The target is a carrier domain-containing protein from Actinomycetes, and the sequence may cover only one domain of it.

Target: MGTSTENASVEQQLLSFLEERTKTPWTPDRDLFADGGLSSLFAMELVVHLESTYDIMVAGPDLQLTNFRTVNAMVAMVDRLRQAAGE
Starting binder: MPLFFIELEELLNDENFIEDILDGFAEFREETGGNPEEFIEAFKEALEEVAEEAKENPDISAEELETLMKRKIKEMLEEIKEKKQ

This is the structural model for those sequences.
């Protein structure tokens, strides 16, 4: 039998999550917060989502809009923080 | 209130405001060890109170909304910090 969604990359998981929550499609490089994008409330909820989903801690230095601005940025942060936790 | 909701929503989407809120979130976690849900709940409560006050003051400016929102968030967070003593 073929593939399952459990093989989806962090990128694909986040794109699906965002589409489900916002009812709009996103691309990995589209700014989440510019030009009528998502709100400060969503940014904080996104932090909680990332921490619980990927078992990471987003500490003060990482709580910057640039780390949440795009799916690409979030993937990079998640990968970095997961590697740090593994050490 | 649709009109006021739109103006408050525009504040919540302002990138400078988002940065300020994330800074406050980081500071709260460092100072108290508080979990992110506590900050989010304080933010939501502040939002509800600001929305109610703004209904009573429909001429409120975007700058006044921002100041009021930040003040209410700070007040809610101080209450949480006091409970943790």
């Amino acid at each position: 039998m073929g593939t399952s969604t459990e093989n989806a990359s962090v990128e694909q998981q986040l794109l699906s999550f965002l589409e489900e929550r916002t009812k709009t499609p996103w691309t990995p490089d589209r700014d989440l917060f510019a030009d009528g994008g998502l709100s400060s409330l969503f940014a904080m909820e996104l932090v909680v989502h990332l921490e619980s989903t990927y078992d990471i801690m987003v500490a003060g230095p990482d709580l910057q809009l640039t780390n949440f601005r795009t799916v690409n940025a979030m993937v990079a942060m998640v990968d970095r923080l997961r590697q740090a936790a593994g050490e | 209130m649709p009109l006021f909701f739109i103006e408050l929503e525009e504040l919540l989407n302002d990138e400078n405001f988002i940065e300020d809120i994330l800074d406050g979130f980081a500071e709260f976690r460092e100072e108290t060890g508080g979990n992110p849900e506590e900050f989010i709940e304080a933010f939501k409560e502040a939002l509800e109170e600001v929305a109610e006050e703004a209904k009573e003051n429909p001429d409120i400016s975007a700058e006044e909304l921002e100041t009021l929102m930040k003040r209410k968030i700070k007040e809610m967070l101080e209450e949480i910090k006091e409970k943790k003593q």

Everything reported here about structure and binding is a computed prediction, and nothing was measured.

The first mutant carried lysine in place of Asn13 and leucine in place of Ile73. It was expected to be a stronger binder than the starting design, so both changes were carried forward and it became the reference. Residue 13 sits on the binder's first helix, where asparagine only grazed target residues Phe33, Gly37, Leu38 and Ser39. Lysine lay more firmly against Gly37 and Ser39, perhaps because its side chain is longer. Residue 73, on the fourth helix, had no lasting contact with the target before or after. That makes Lys13 the likelier source of the gain, but the two changes were never separated.

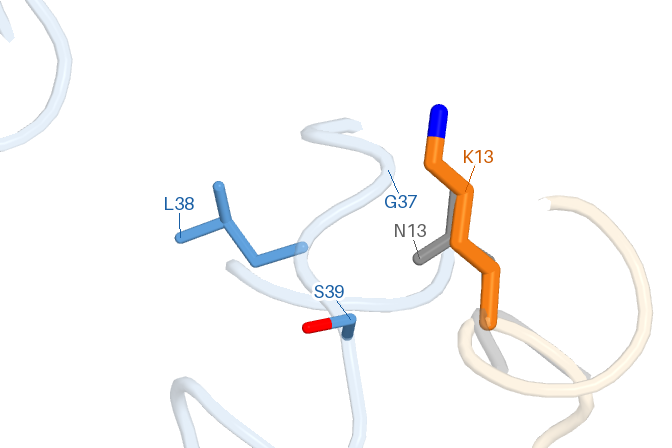
Lysine in place of Asn13, with the old side chain in gray, the new one in orange and target residues Gly37, Leu38 and Ser39 in blue. The close-ups each come from a single predicted structure, whose polar contacts are dashed; only those that persist from model to model count as bonds in the text.

The next mutant had arginine in place of Glu19 and lysine in place of Phe25, both on the second helix. It was expected to be a much weaker binder, and the reference stayed as it was. There, Glu19 had rested on the target's Leu65 and Phe25 on its Leu63. With both changed, the prediction no longer settled on a trustworthy placement, so no new contacts can be described. A charged lysine is probably a poor substitute for an aromatic ring beside leucine, though the share of each change is unknown.

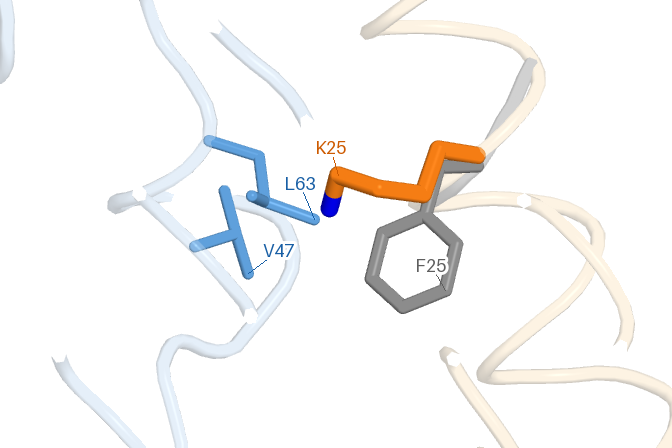
Lysine in place of Phe25, laid onto the earlier design's pose, near target residues Val47 and Leu63.

Glutamate in place of Arg29 and valine in place of Pro36 came together in another mutant. Its predicted binding was about as strong as the reference's, and neither change was kept. Arg29, on the second helix, had formed a salt bridge with the target's Glu51, touched Met57 and hydrogen-bonded to the backbone of Val58. Glu29 instead faced Glu51 with a like charge and leaned on Ala59. On the third helix, Pro36 had touched Val48, while Val36 reached Met44, Val47 and Val48. The added nonpolar contact may have offset the lost charge pairing, but the pair cannot be untangled.

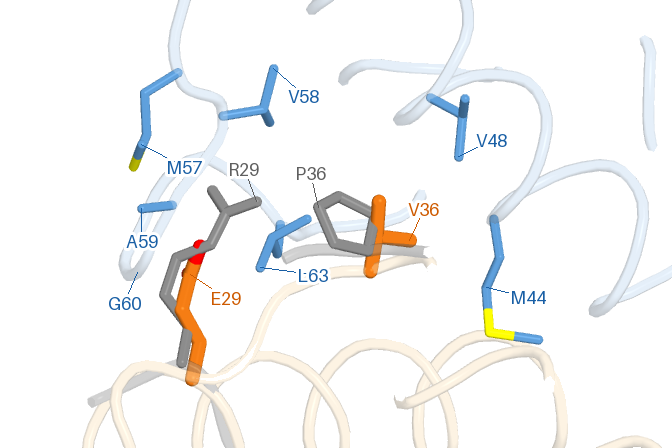
Glutamate in place of Arg29 and valine in place of Pro36, with target residues Met44, Val48, Met57, Val58, Ala59, Gly60 and Leu63.

Methionine replaced both Leu12 and Arg29 in the mutant that followed. No real difference from the reference was expected in binding strength, and the reference was retained. Leu12, at the end of the first helix, held the target's Ser40 through two backbone hydrogen bonds; Met12 kept the one that joins backbone to backbone. Met29 lost the salt bridge to Glu51 and made no lasting contact of its own, while the binder's Phe25 gained one with Met44. The lost salt bridge had no visible cost here, perhaps because charge pairs at a surface often add little.

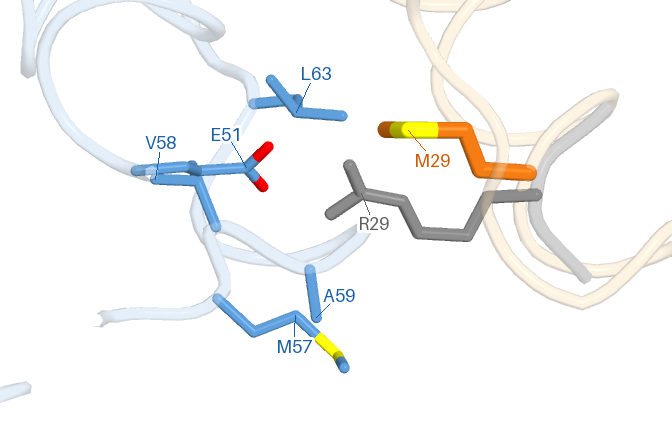
Methionine in place of Arg29, with target residues Glu51, Met57, Val58, Ala59 and Leu63.

Another mutant combined leucine in place of Ile21 with isoleucine in place of Arg29. It was expected to be a weaker binder, and the reference did not change. Leu21 still touched the target's Met44, as Ile21 had. Ile29 gave up all of arginine's contacts for a glancing one with Leu63, and the neighboring Ile18 lost its hold on Phe33 and Ser39. The slightly different shape of leucine may have disturbed the second helix, but either change could be responsible.

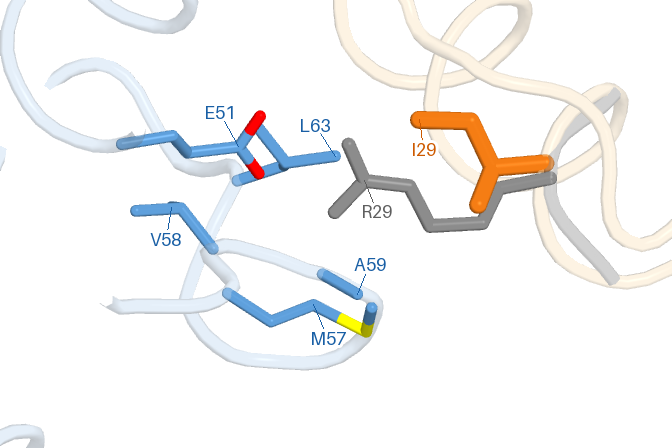
Isoleucine in place of Arg29, with target residues Glu51, Met57, Val58, Ala59 and Leu63.

Glutamine in place of Phe17 was tested alone. This mutant, too, was expected to be a weaker binder, so Phe17 remained in the reference. The phenylalanine, near the start of the second helix, had rested against the target's Ser40, whereas glutamine found no lasting partner. The likely reason is the loss of a broad aromatic surface, which a polar side chain did not replace. As the only change, it carries the whole predicted loss.

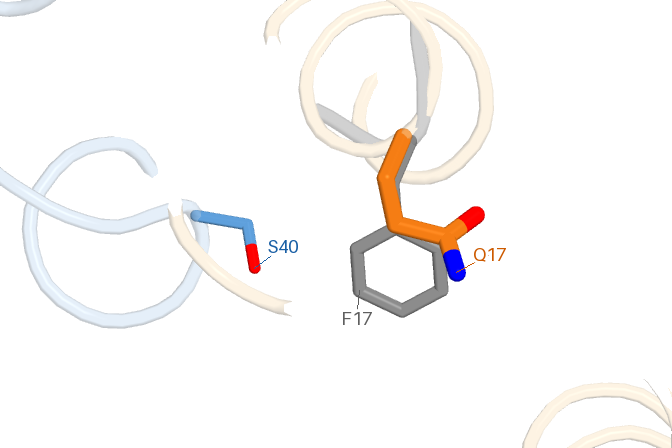
Glutamine in place of Phe17, with target residue Ser40.

Next came threonine in place of Leu12 with tryptophan in place of Phe43. The mutant was expected to bind about as well as the reference, which was left unaltered. Thr12 kept the backbone-to-backbone hydrogen bond with the target's Ser40 but not the second bond. Trp43, on the third helix, still covered Leu41 and Met44, as phenylalanine had, and added a hydrogen bond to Ser40. Both are large aromatic residues, which may be why the exchange was tolerated.

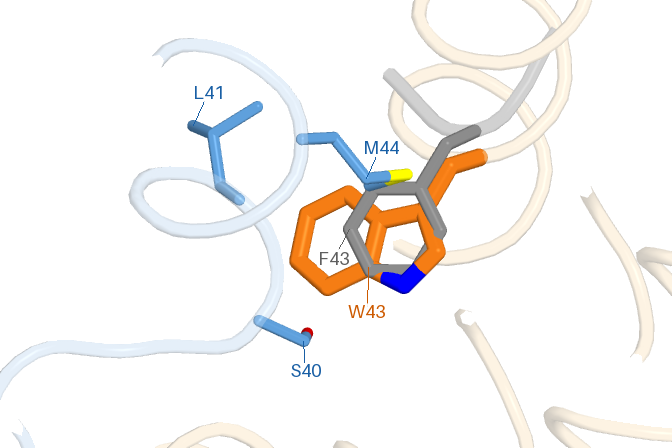
Tryptophan in place of Phe43, with target residues Ser40, Leu41 and Met44.

Glutamate in place of Leu12 and aspartate in place of Arg29 made up the following mutant. Here again, the expected strength matched the reference, and neither change was adopted. Glu12 kept the backbone-to-backbone bond to Ser40 and gained contact and a hydrogen bond with Ser39. Asp29 lost every lasting contact, including the salt bridge with Glu51, while the binder's Lys44 formed a new one with the target's Glu45. Position 12 seems to act mainly through its backbone, which would explain why such different side chains fit there.

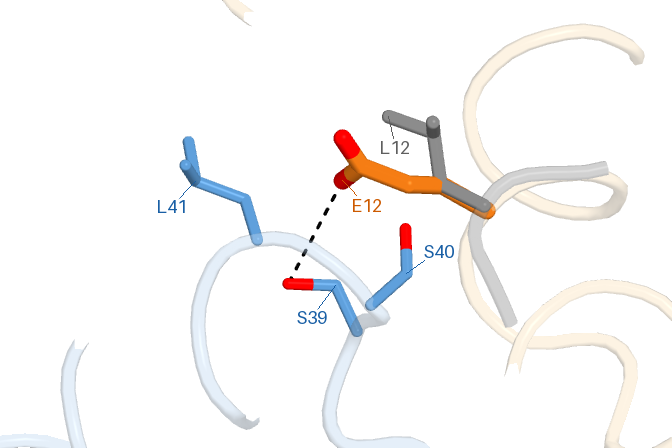
Glutamate in place of Leu12, with target residues Ser39, Ser40 and Leu41.

On the third helix, serine in place of Pro36 was paired with glutamine in place of Glu37. The mutant was expected to be a stronger binder, and with both changes kept it became the new reference. Pro36 and Glu37 had each rested on the target's Val48; their replacements touched it only lightly, with Ser36 also near Glu51. Elsewhere, Phe25 gained Met44 and Lys44 paired with Glu45, while Leu22 lost Leu65. Removing a negative charge from a region that holds the target's Glu45 and Glu51 may have helped, but the two changes were not tested apart.

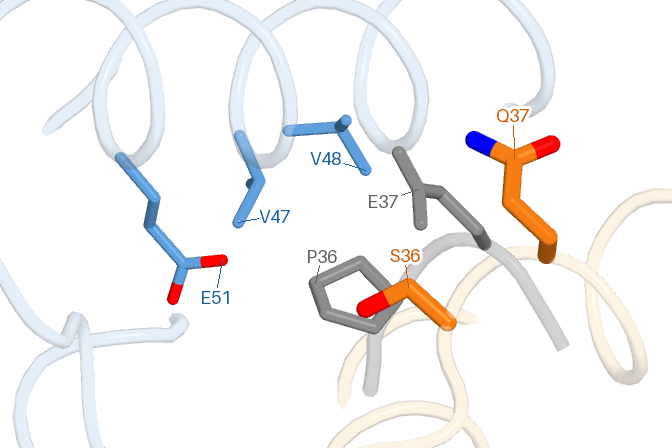
Serine in place of Pro36 and glutamine in place of Glu37, with target residues Val47, Val48 and Glu51.

Isoleucine in place of Leu47 was a single change, farther along the third helix. Its predicted strength was about the same, and Leu47 stayed in the reference. Neither side chain had a lasting contact with the target, although the binder's Phe43 gained one with Ser40. A swap of two similar nonpolar residues away from the interface would be expected to matter little.

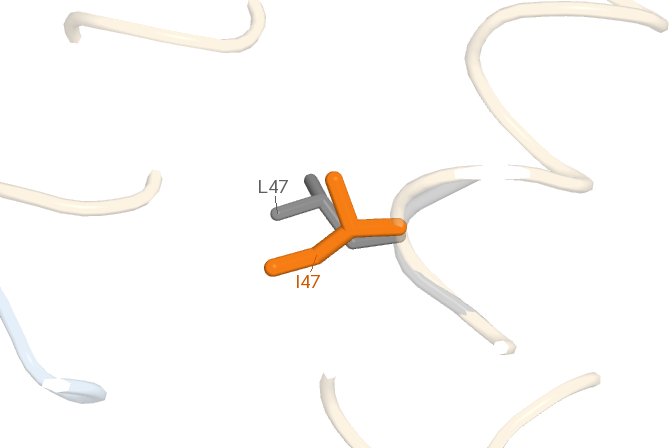
Isoleucine in place of Leu47, with no target residue close enough to be drawn.

Glycine in place of Ala26 then appeared alongside methionine in place of Phe43. Little or no change in binding was expected, and the reference kept both original residues. Ala26, on the second helix, had touched the target's Leu63, and Gly26 merely brushed it. Met43 covered Leu41 and Met44 just as phenylalanine had. Another large nonpolar side chain could apparently fill that place.

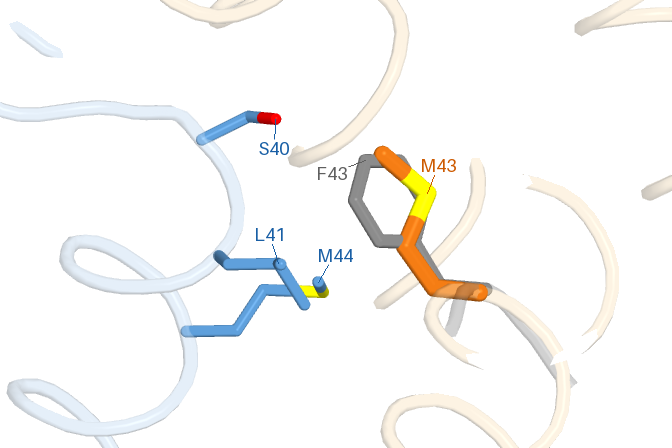
Methionine in place of Phe43, with target residues Ser40, Leu41 and Met44.

A further mutant placed tryptophan in place of Leu22 and histidine in place of Arg29. It was expected to be a much weaker binder, and the reference was unchanged. Leu22 had lightly touched the target's Ala43, Met44, Leu63, Gln64 and Leu65. Trp22 pressed against all of these as well as Val47 and Phe68, and hydrogen-bonded to the backbone of Leu63. Meanwhile His29 lost the salt bridge with Glu51, and the binder's Glu15 and Glu19 lost their contacts with Leu65. The bulkier ring may have crowded its neighbors, so that more contact at one position did not mean a better fit overall.

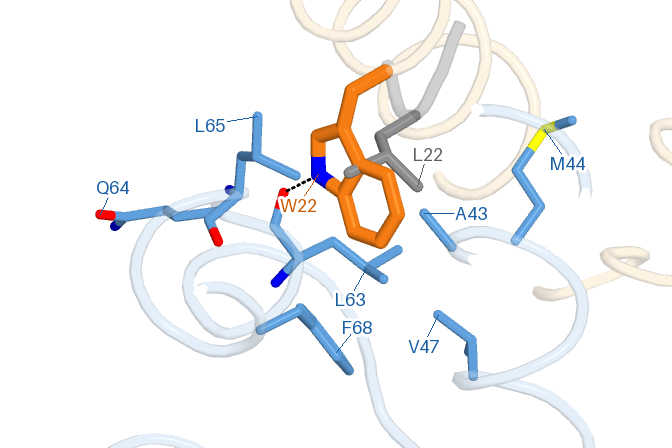
Tryptophan in place of Leu22, with target residues Ala43, Met44, Val47, Leu63, Gln64, Leu65 and Phe68.

Tyrosine in place of Glu15 was joined by phenylalanine in place of Glu19. Much weaker binding was expected of this mutant, and both glutamates stayed. Glu15 had touched Leu65 and paired with the target's Arg69, despite lying close to the like-charged Asp31. Tyr15 instead hydrogen-bonded to Asp31 and to the backbone of Ala34, and touched Phe33, Ala34 and Leu65. Phe19 still met Leu65 but lost glutamate's hydrogen bond to that residue's backbone. These contacts do not clearly explain so large a drop.

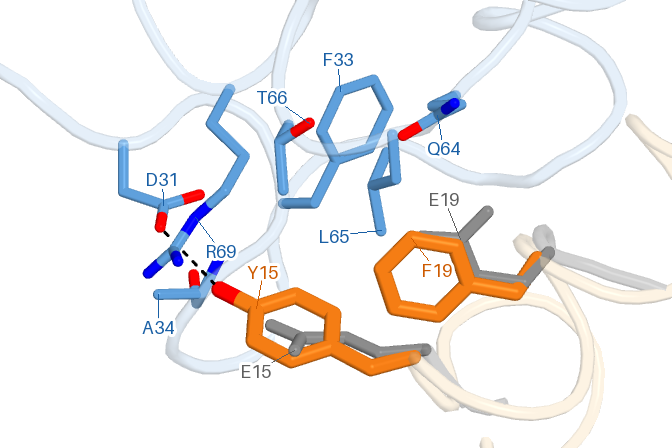
Tyrosine in place of Glu15 and phenylalanine in place of Glu19, with target residues Asp31, Phe33, Ala34, Gln64, Leu65, Thr66 and Arg69.

Alanine in place of Ile21 and asparagine in place of Leu22 altered two adjacent residues of the second helix. The result was expected to be a much weaker binder, and the reference stood. Ile21 had rested on the target's Ser40 and Met44, beside Leu22's light contacts. The mutant had no dependable predicted placement, so its own contacts cannot be read. A smaller side chain and a polar one probably left too little nonpolar surface, though neither was tested alone.

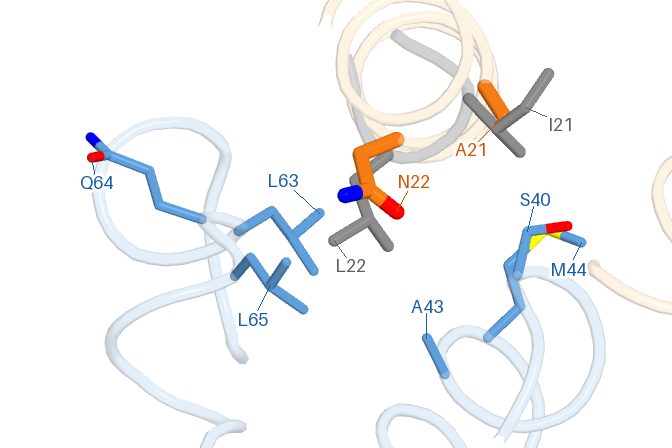
Alanine in place of Ile21 and asparagine in place of Leu22, laid onto the earlier design's pose, with target residues Ser40, Ala43, Met44, Leu63, Gln64 and Leu65.

Leucine in place of Ile40 was the sole change in the mutant after that. It was expected to be a stronger binder, and Leu40 entered the reference. On the third helix, Ile40 had touched the target's Met44; Leu40 met Glu45 and Val48 instead. Leu22 gained firmer contact with Leu63, Gln64 and Leu65, whereas Phe43 lost Met44 and Lys44 lost its salt bridge with Glu45. The two side chains are equal in size and polarity, so the benefit probably came from shape.

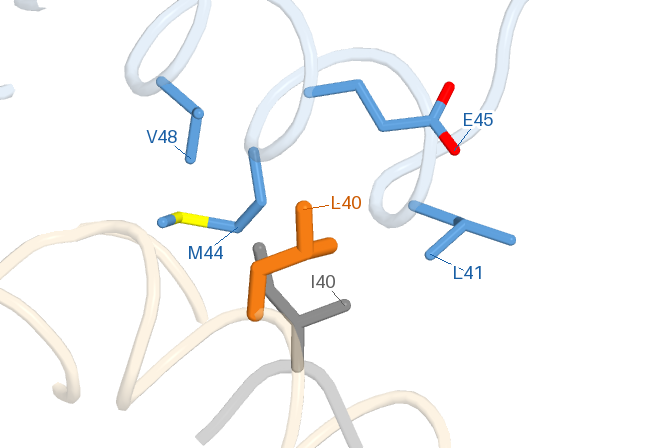
Leucine in place of Ile40, with target residues Leu41, Met44, Glu45 and Val48.

Histidine in place of Arg29 returned, this time with leucine in place of Gln37. The mutant was expected to be neither clearly stronger nor clearly weaker, and the reference was not altered. His29 kept contact with the target's Met57 but lost the salt bridge to Glu51 and the hydrogen bond to Val58's backbone. Leu37 grazed Val48 much as glutamine had, and Phe25 lost Val47. The extra nonpolar character at position 37 found little to cover, which may be why it brought no visible gain.

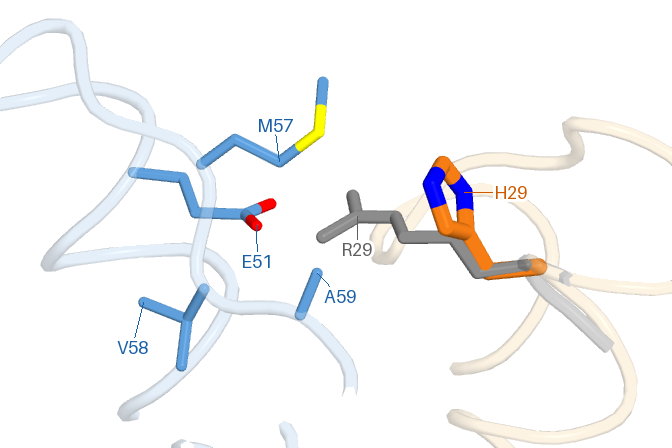
Histidine in place of Arg29, with target residues Glu51, Met57, Val58 and Ala59.

Threonine in place of Ile18 was tried by itself. Predicted binding stayed about level with the reference, which kept its isoleucine. Ile18, on the second helix, had touched the target's Phe33, Ser39, Ser40 and Leu65, while Thr18 held only Ser40. The contacts alone would have suggested a loss, and they do not explain why none was predicted.

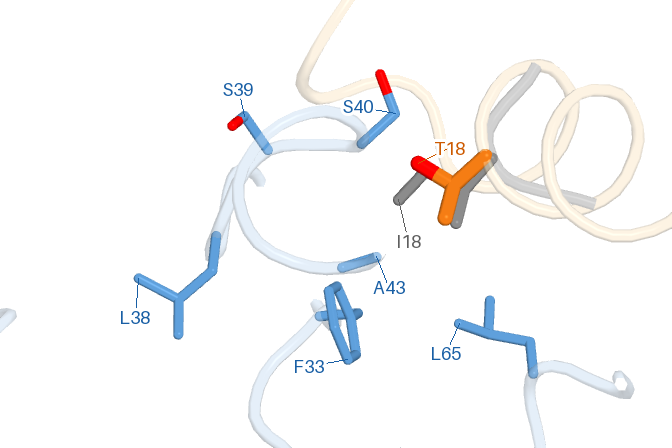
Threonine in place of Ile18, with target residues Phe33, Leu38, Ser39, Ser40, Ala43 and Leu65.

The same threonine in place of Ile18 was then combined with proline in place of Glu15. This mutant was also expected to be about as strong a binder as the reference, and neither change was taken up. Pro15 touched the target's Asp35 and gave up the salt bridge with Arg69, but it also removed the like charge near Asp31. Those two effects may roughly cancel. Thr18 touched Ser40 and Leu65 and hydrogen-bonded to Ser40, while Leu22 lost Gln64 and Phe25 lost Val47.

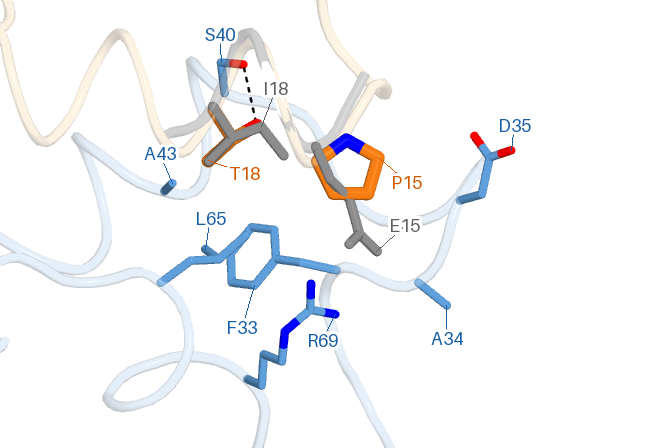
Threonine in place of Ile18 and proline in place of Glu15, with target residues Phe33, Ala34, Asp35, Ser40, Ala43, Leu65 and Arg69.

The best design was therefore the reference carrying Lys13, Ser36, Gln37, Leu40 and Leu73, and it was expected to be a far stronger binder than the starting design.

Final binder: MPLFFIELEELLKDENFIEDILDGFAEFREETGGNSQEFLEAFKEALEEVAEEAKENPDISAEELETLMKRKLKEMLEEIKEKKQ

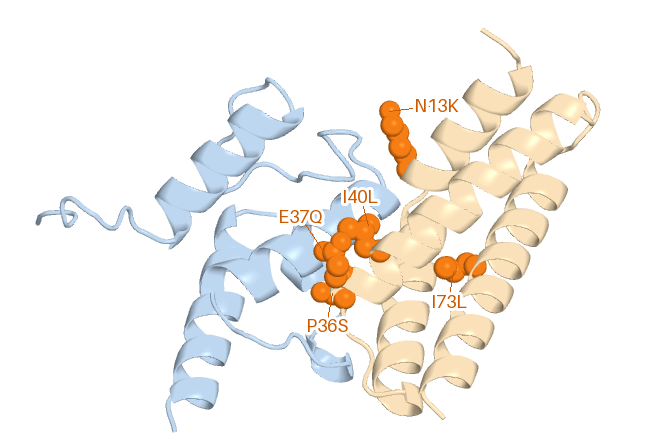
The whole final complex, with the target in pale blue, the binder in pale orange and the side chains that differ from the start as orange spheres.

For this target, the predictions favor a second helix that lays nonpolar side chains over Ser40, Met44, Val47 and the Leu63 to Leu65 stretch. Phe17 should stay aromatic, as glutamine alone weakened it. Ile21, Leu22 and Phe25 are also best left as they are: shrinking, enlarging or adding polarity or charge there came with predicted losses, though always in pairs of changes. Glu19 belongs with them, since both mutants that replaced it fell sharply, again with a partner change.

On the third helix, leucine at position 40 is the clearest gain, having been tested alone. Serine at 36 and glutamine at 37 are favored as a pair, and lysine at 13 is favored with less certainty, because it arrived with Leu73. Position 43 seems to need a large nonpolar side chain, whether phenylalanine, tryptophan or methionine.

Other positions look more forgiving. Position 12 accepted varied side chains while its backbone still held Ser40, and threonine was tolerated at 18. Arg29's salt bridge with Glu51 looks helpful on paper, yet several mutants lost it without a predicted penalty. What to avoid is charge or lost bulk along the nonpolar face of the second helix, and the assumption that a larger side chain with more contacts must bind better.